How does an antibody grip a site that mixes exposed hydrophobic side chains with charges of both signs? On NrdH-redoxin from Rheinheimera, a tryptophan, a valine and a phenylalanine lie among acidic groups, a histidine and an arginine, mostly on loops whose backbone also offers hydrogen bonds. All structures and outcomes here come from computation, and none has been tested at the bench.

The target sequence: MSATPLVLYSTWGCHLCEEAQSLLTQQQLSFTVLDIVDDPVAFAKFRTSIPVLGAGFQYLYWPFDQESLRDFINEHSLQGK

The starting antibody Fv: VH: EVQLVESGGGLVQPGGSLRLSCAASGFTDSSFRIHWVRQAPGKGLEWVASIAADRSKTSYADSVKGRFTISADTSKNTAYLQMNSLRAEDTAVYYCARRERTDDPEALFTFHYWGQGTLVTVSS VL: DIQMTQSPSSLSASVGDRVTITCRASQSDDAFFAWYQQKPGKAPKLLIYSASKLQSGVPSRFSGSRSGTDFTLTISSLQPEDFATYYCQQSYGRIITFGQGTKVEIK

Predicted complex (target, then binder):
């Protein structure tokens, strides 16, 4: 099963982004953190909705928890085939 | 009690150099993005530079690119602005500023904390 | 190129007056806007963020609004401590721009 690259859209100082990162780490997911101030396209798209978890062109918007995160990951693992 | 304190301002001749410090205290985290904002006498505010919390990314206003370098020492909770090749138009009060950590993502792009400022005068 | 045009540059008003300050952005769809108050010899103080949201501890006589690329700061009933210079700010990613300021003076 191929893994879709995960990107956490965030910025520093964001408490909710820190909570989202903790959820990802607890599920032992591999991901990169993107600071939206450094990416004009991400900034325009997500500036009012961070944290956002991206998997290709699919997005999981906050709020999410362990269950909804797990469901999102499972859905995209199936689609990544 | 949270504070930002600038230091290192003074009188310098054109072409000279000066290093400003922004010491942060009372914050509970060691990760922060610091901005420098300046204000020429009788003029408005001008953003100058910023550095990301992990020091990996810096940004500069066009007016200072190539002459100013922002850096940080997270072990001292201090940011620095190295100013080289100073010009008369760099004369200003220099503030450091940062955001508050917050649950409101719409508040993340504004400056909640400011220092008192330090005056840089570039004059022959 | 993001530009901020703030008006008026100065105004004179009496205590109790309604005061309106406007900031126009050259483009605004994907940016954040804030308003700051600055008294002489002091650092700016945040009043309004995200165009219309009141910062904690700021009196409710301050309000902000947006219509397209026009952003407005309103003081509904001016108080003696409100005589100051006011700045708008736009933030778009790494790009941060301030208006030139509006000085509010006692009439």

Antibody residues are marked VH or VL and numbered sequentially along each chain; unmarked residues belong to the target. Each step is compared with the parent sequence, the best design up to that point.

What does VH D103Y do, given that this CDR-H3 aspartate hydrogen-bonds to H15 and rests against it? The replacement is expected to enhance affinity and enters the parent sequence. The tyrosine gives up the hydrogen bond but lies against both H15 and L16, so covering more nonpolar surface probably outweighs the lost polar contact.

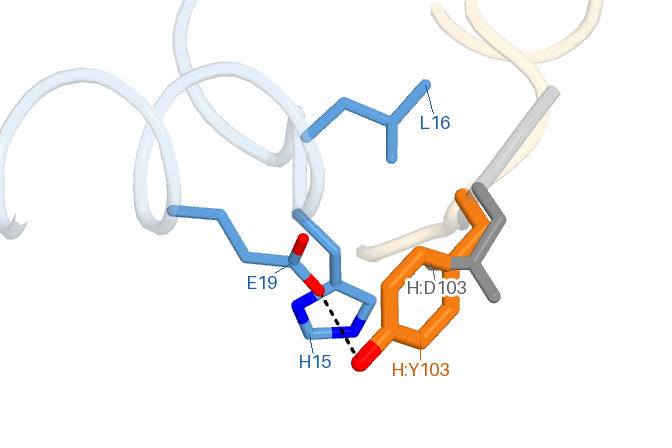
VH D103Y near target H15, L16 and E19, with the old side chain gray, the new one orange and target residues blue. Throughout, dashed lines are the polar contacts of just the one model drawn; the description keeps to bonds found in a majority of the models.

How does VH Y103F + VL R94Y fare, when the tyrosine touches H15 and L16, and the CDR-L3 arginine touches V37 and D38 with a backbone hydrogen bond to V37? The pair is expected to hurt greatly and is dropped. The antibody can no longer be placed on the target with confidence, which leaves no contacts to show whether the missing hydroxyl or the new ring is responsible.

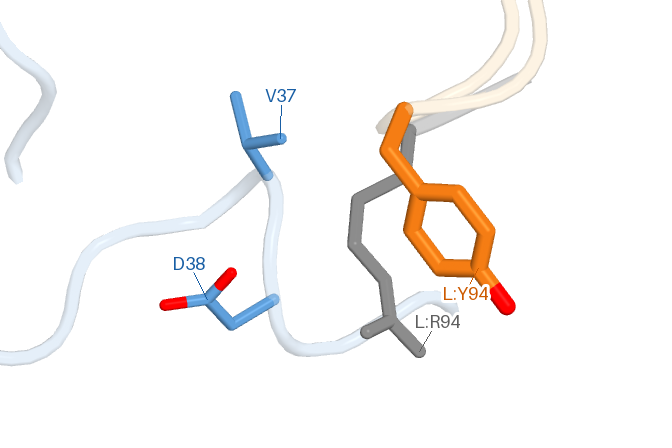
VL R94Y with target V37 and D38.

VH A53 in CDR-H2 sits against W12, so what follows from VH A53S? Predicted affinity is essentially unchanged, and alanine stays. The serine makes no lasting contact with the target, suggesting that this small touch on the tryptophan contributes little.

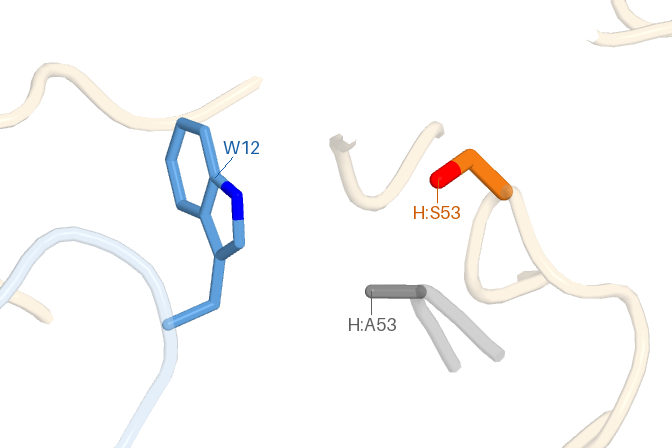
VH A53S with target W12.

What about VH F32P, at a CDR-H1 position with no consistent target contact? This is expected to help, and the parent sequence takes the proline. It packs against W12, while VH R101 gains a hydrogen bond to H15 and VH R98 eases away from W12. Proline restricts the backbone and offers a nonpolar ring, which may shape the loop to suit the indole.

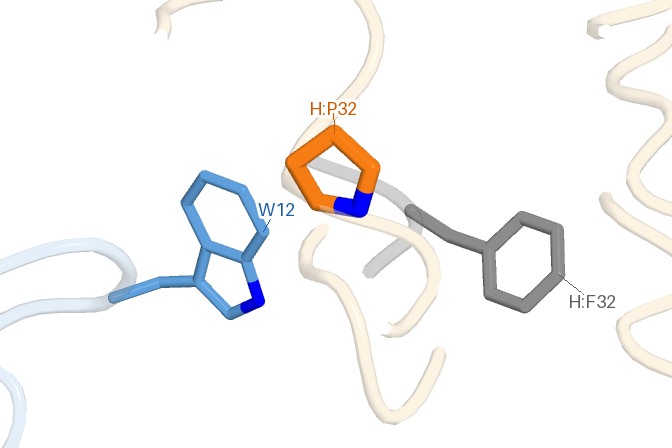
VH F32P with target W12.

What happens with VH R98N + VH R101Y + VL R94K? VH R98 only grazes W12, whereas VH R101 lies along W12, G13 and H15, hydrogen-bonding to H15 and forming a salt bridge with E18. VL R94 contacts V37 and now has a salt bridge to D38.

The combination is expected to reduce affinity sharply and is discarded. The asparagine and VH F27 both meet W12, the tyrosine hydrogen-bonds to E18, and the lysine still touches V37 and D38. Both salt bridges are gone, however, as are the hydrogen bonds to H15 and the V37 backbone. These polar losses are a plausible cause, though no single replacement can be blamed.

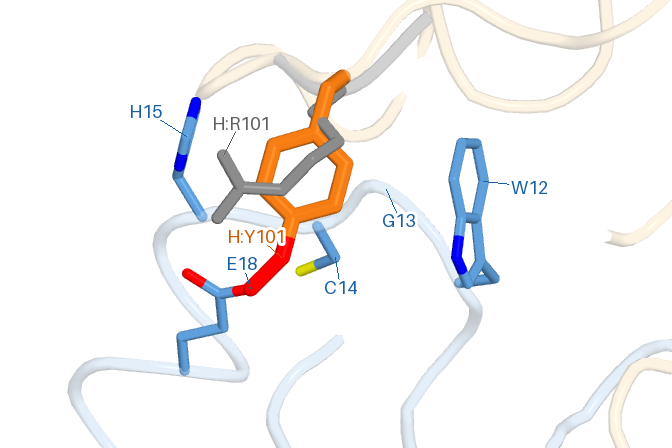
VH R101Y with target W12, G13, C14, H15 and E18.

VH T102 bonds backbone to backbone with G13 and H15, and VL R94 holds V37 and D38 as before; where does VH T102G + VL R94V lead? Together they are expected to enhance affinity, and both are carried forward. Glycine keeps both backbone bonds, and valine keeps the packing and backbone bond at V37. VH R99 settles against T11, VL Y92 reaches P40, and the VL A31 backbone bonds to R47. Salt bridges from VL 94 to D38 and from VH R33 to D35 disappear, so closer fit may be compensating, although the credit cannot be divided.

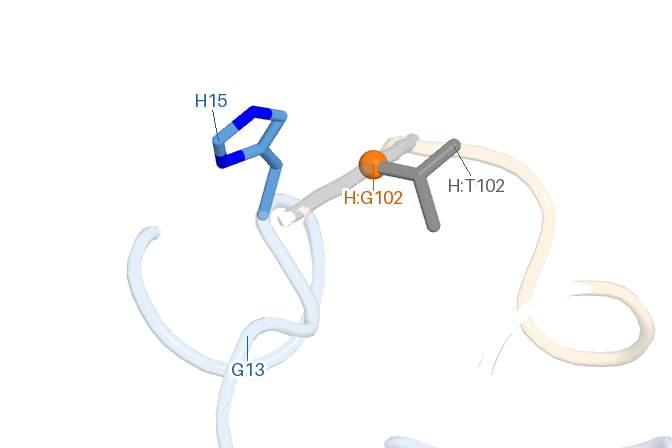
VH T102G with target G13 and H15.

Does the charge reversal VH E100R matter where the glutamate merely brushes W12? It is expected neither to help nor to hurt, so the parent sequence stands. Arginine is just as marginal, and VH L108 loses its touch on G13. This side chain probably lies too far from the target for its charge to count.

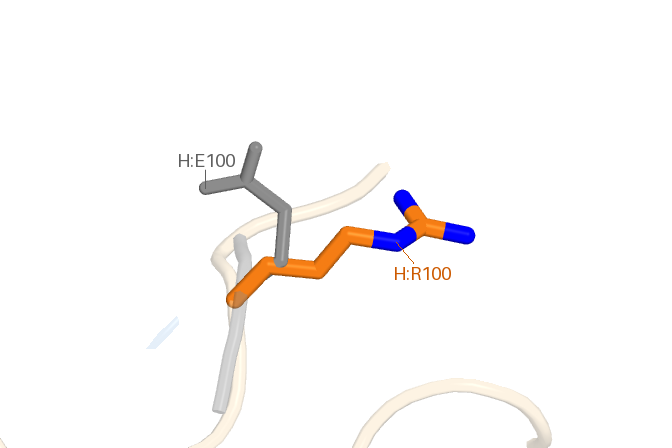
VH E100R, with no target residue near enough to be drawn.

What comes of VH S30M + VH P32K + VL V94T, when the serine hydrogen-bonds to W12, the proline packs on it, and the valine holds V37? The set is expected to hurt and is not kept. Lysine still meets W12, but methionine makes no stable contact and threonine hardly reaches V37 or D38. VH R33 regains D35, while VH R99 loses packing on T11 and W12 and VH R101 loses its bond to H15. Loosening around either W12 or V37 could account for the result.

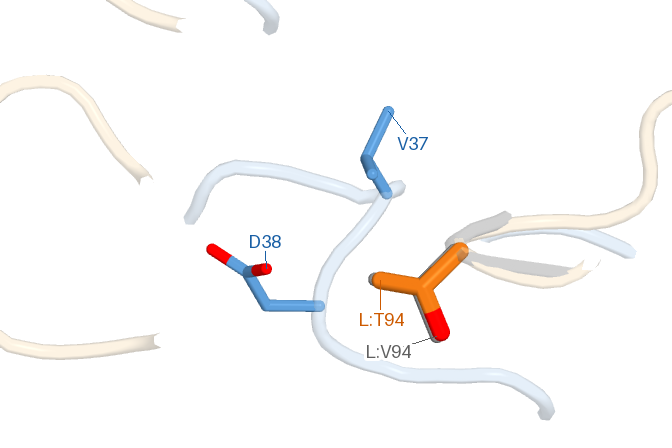
VL V94T with target V37 and D38.

VH F109 in CDR-H3 spans T11, I36, V37 and F43; what is the effect of VH F109T? Affinity is expected to fall, so phenylalanine remains. Threonine only skims V37, and VH R99 loses its hold on T11. New contacts from VH Y103 to T11 and C14, and from VH R33 to D35, do not make up the difference. A small polar side chain probably leaves this hydrophobic patch underfilled.

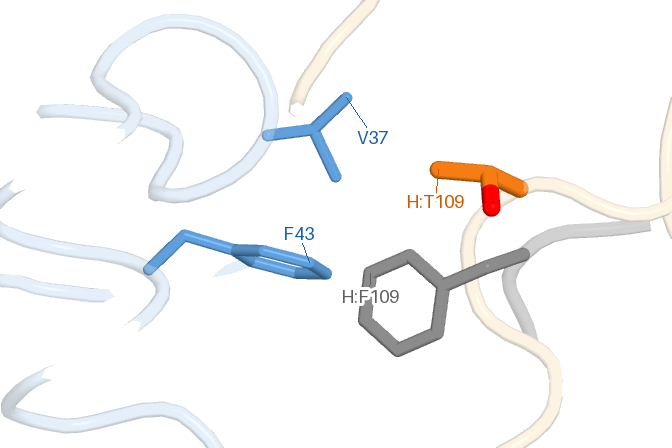
VH F109T with target V37 and F43, the old binder overlaid on the new pose.

How does VH R101S + VL G93E compare, given the arginine's contacts with W12, G13, H15 and E18 and the glycine's faint ones with V37 and F43? A large reduction in affinity is expected, and neither replacement is retained. The antibody shifts, with serine scarcely touching W12 and glutamate resting on P40. VH Y103 moves onto T11, G13 and C14, while VH R99 leaves T11. Serine's inability to reach E18 is a likely factor, but the glutamate may contribute.

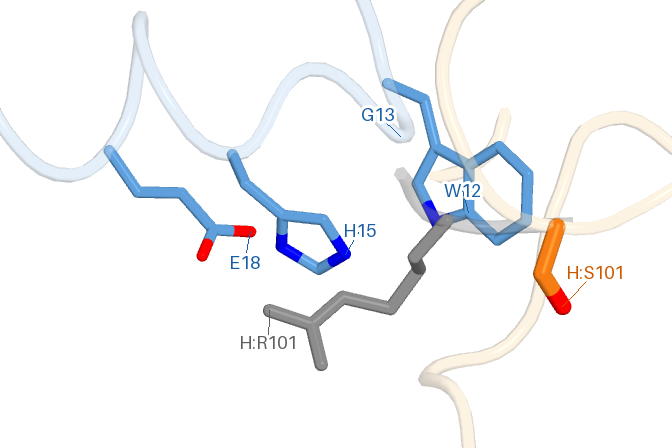
VH R101S with target W12, G13, H15 and E18.

What does VH R101Q do alone, to the same arginine and the same contacts? It is expected to hurt severely, and arginine stays. Glutamine finds no steady partner, the antibody shifts, and contacts from VH D29 to W12 and VH R99 to T11 are lost. This step isolates the position: together with the tyrosine and serine variants, it suggests a need for a long, positive side chain that reaches both H15 and E18.

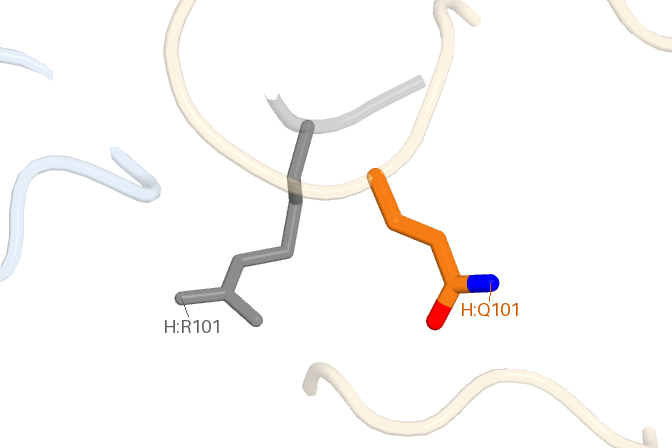
VH R101Q, the old binder overlaid on the new pose, with no target residue close enough to be drawn.

What is the result of VH E106Y + VL F32E + VL G93I? The glutamate rests on T48, the CDR-L1 phenylalanine covers F43, R47 and T48, and the glycine is barely in reach of V37 and F43.

The trio is expected to enhance affinity and joins the parent sequence. In a shifted pose, the tyrosine lies against R47, the isoleucine packs on F43, and the new glutamate just grazes R47. VH Y103 moves onto T11 and C14 as VH R99 leaves T11, and VH D54 comes close to the like charge of D38. Nonpolar cover for F43 and a ring beside R47 may explain the gain, but the three are not tested separately.

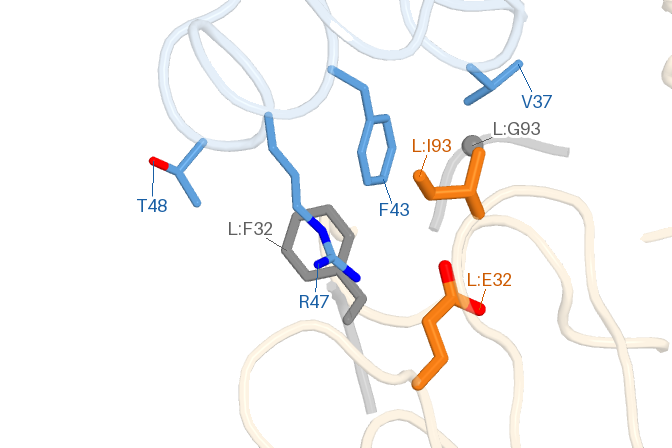
VL F32E + VL G93I with target V37, F43, R47 and T48.

VH G102 now bonds to the G13 backbone, and the backbone of VL D30 bonds to R47; how does VH G102A + VL D30I turn out? The pair is expected to reduce affinity greatly and is set aside. Both bonds survive, alanine adds one to H15, and VL A31 meets F43, but VH P105 stops packing on R47 and T48. The contacts do not readily explain so large a drop.

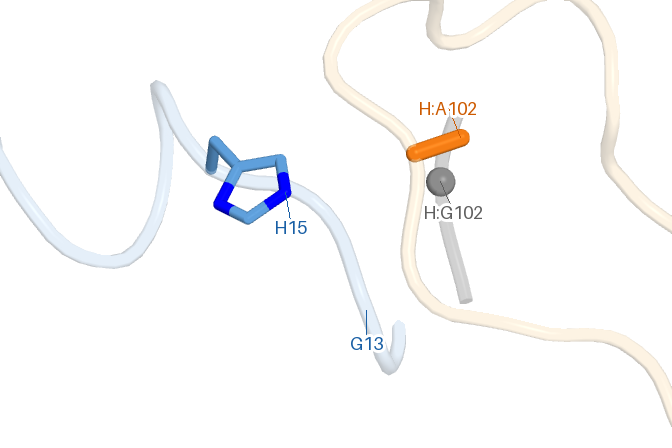
VH G102A with target G13 and H15.

What follows from VH R99N, where the arginine packs on W12 and hydrogen-bonds to its backbone? This single replacement is expected to hurt badly, so the parent sequence is unchanged. No reliable binding arrangement emerges. Asparagine is probably too short to lie along the tryptophan and reach its backbone as well.

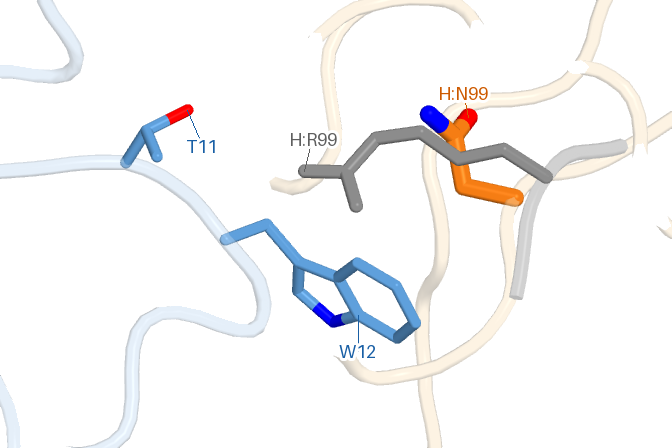
VH R99N with target T11 and W12.

How does VH R33K + VH G102N + VH P105Y fare? The arginine forms a salt bridge with D38, the glycine bonds to G13, and the proline packs on R47 and T48 with a backbone bond to R47. Affinity is expected to drop steeply, and none is adopted. The modelled placement is too uncertain to interpret; a weakened salt bridge or a reshaped CDR-H3 is a possible cause.

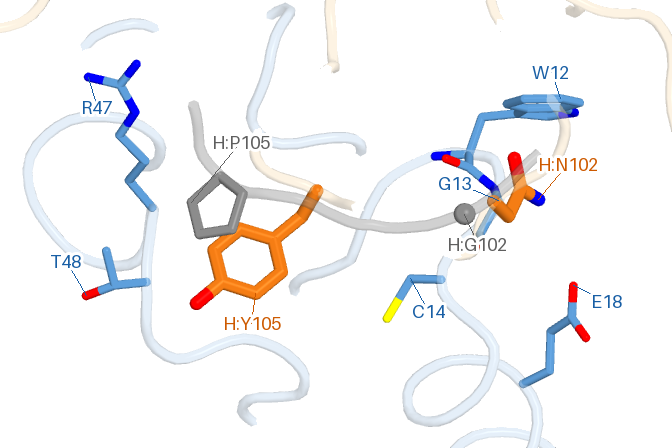
VH P105Y + VH G102N with target W12, G13, C14, E18, R47 and T48, the variant overlaid on the earlier design's pose.

The best design carries VH F32P + D103Y + T102G + E106Y and VL F32E + G93I + R94V. Its interface is confidently modelled, and it is expected to have much higher affinity than the starting antibody.

Its sequence: VH: EVQLVESGGGLVQPGGSLRLSCAASGFTDSSPRIHWVRQAPGKGLEWVASIAADRSKTSYADSVKGRFTISADTSKNTAYLQMNSLRAEDTAVYYCARRERGYDPYALFTFHYWGQGTLVTVSS VL: DIQMTQSPSSLSASVGDRVTITCRASQSDDAEFAWYQQKPGKAPKLLIYSASKLQSGVPSRFSGSRSGTDFTLTISSLQPEDFATYYCQQSYIVIITFGQGTKVEIK

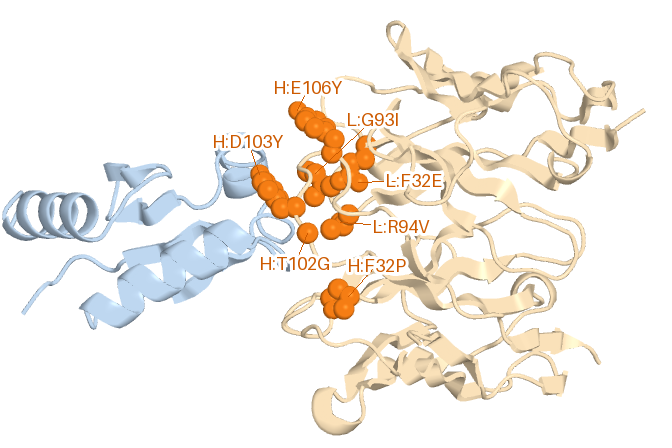
The whole final complex, with the target pale blue, the binder pale orange and side chains that differ from the start as orange spheres.

The predictions most clearly favor two CDR-H3 arginines: VH R99 against W12 and its backbone, and VH R101 reaching H15 and E18. They also favor proline at VH 32 beside W12, tyrosine at VH 103, which ends up on T11, C14 and I50, and a large hydrophobic residue at VH 109 against V37.

Support is less direct for features changed only in groups: a hydrogen-bonding serine at VH 30, arginine at VH 33 opposite D38, glycine at VH 102 against G13, proline and tyrosine at VH 105 and 106 beside R47, and isoleucine at VL 93 on F43. The replacements tried at VH 53 and 100 make little predicted difference. What to avoid, by these predictions, is trading either CDR-H3 arginine for a neutral side chain or putting a small polar one at VH 109.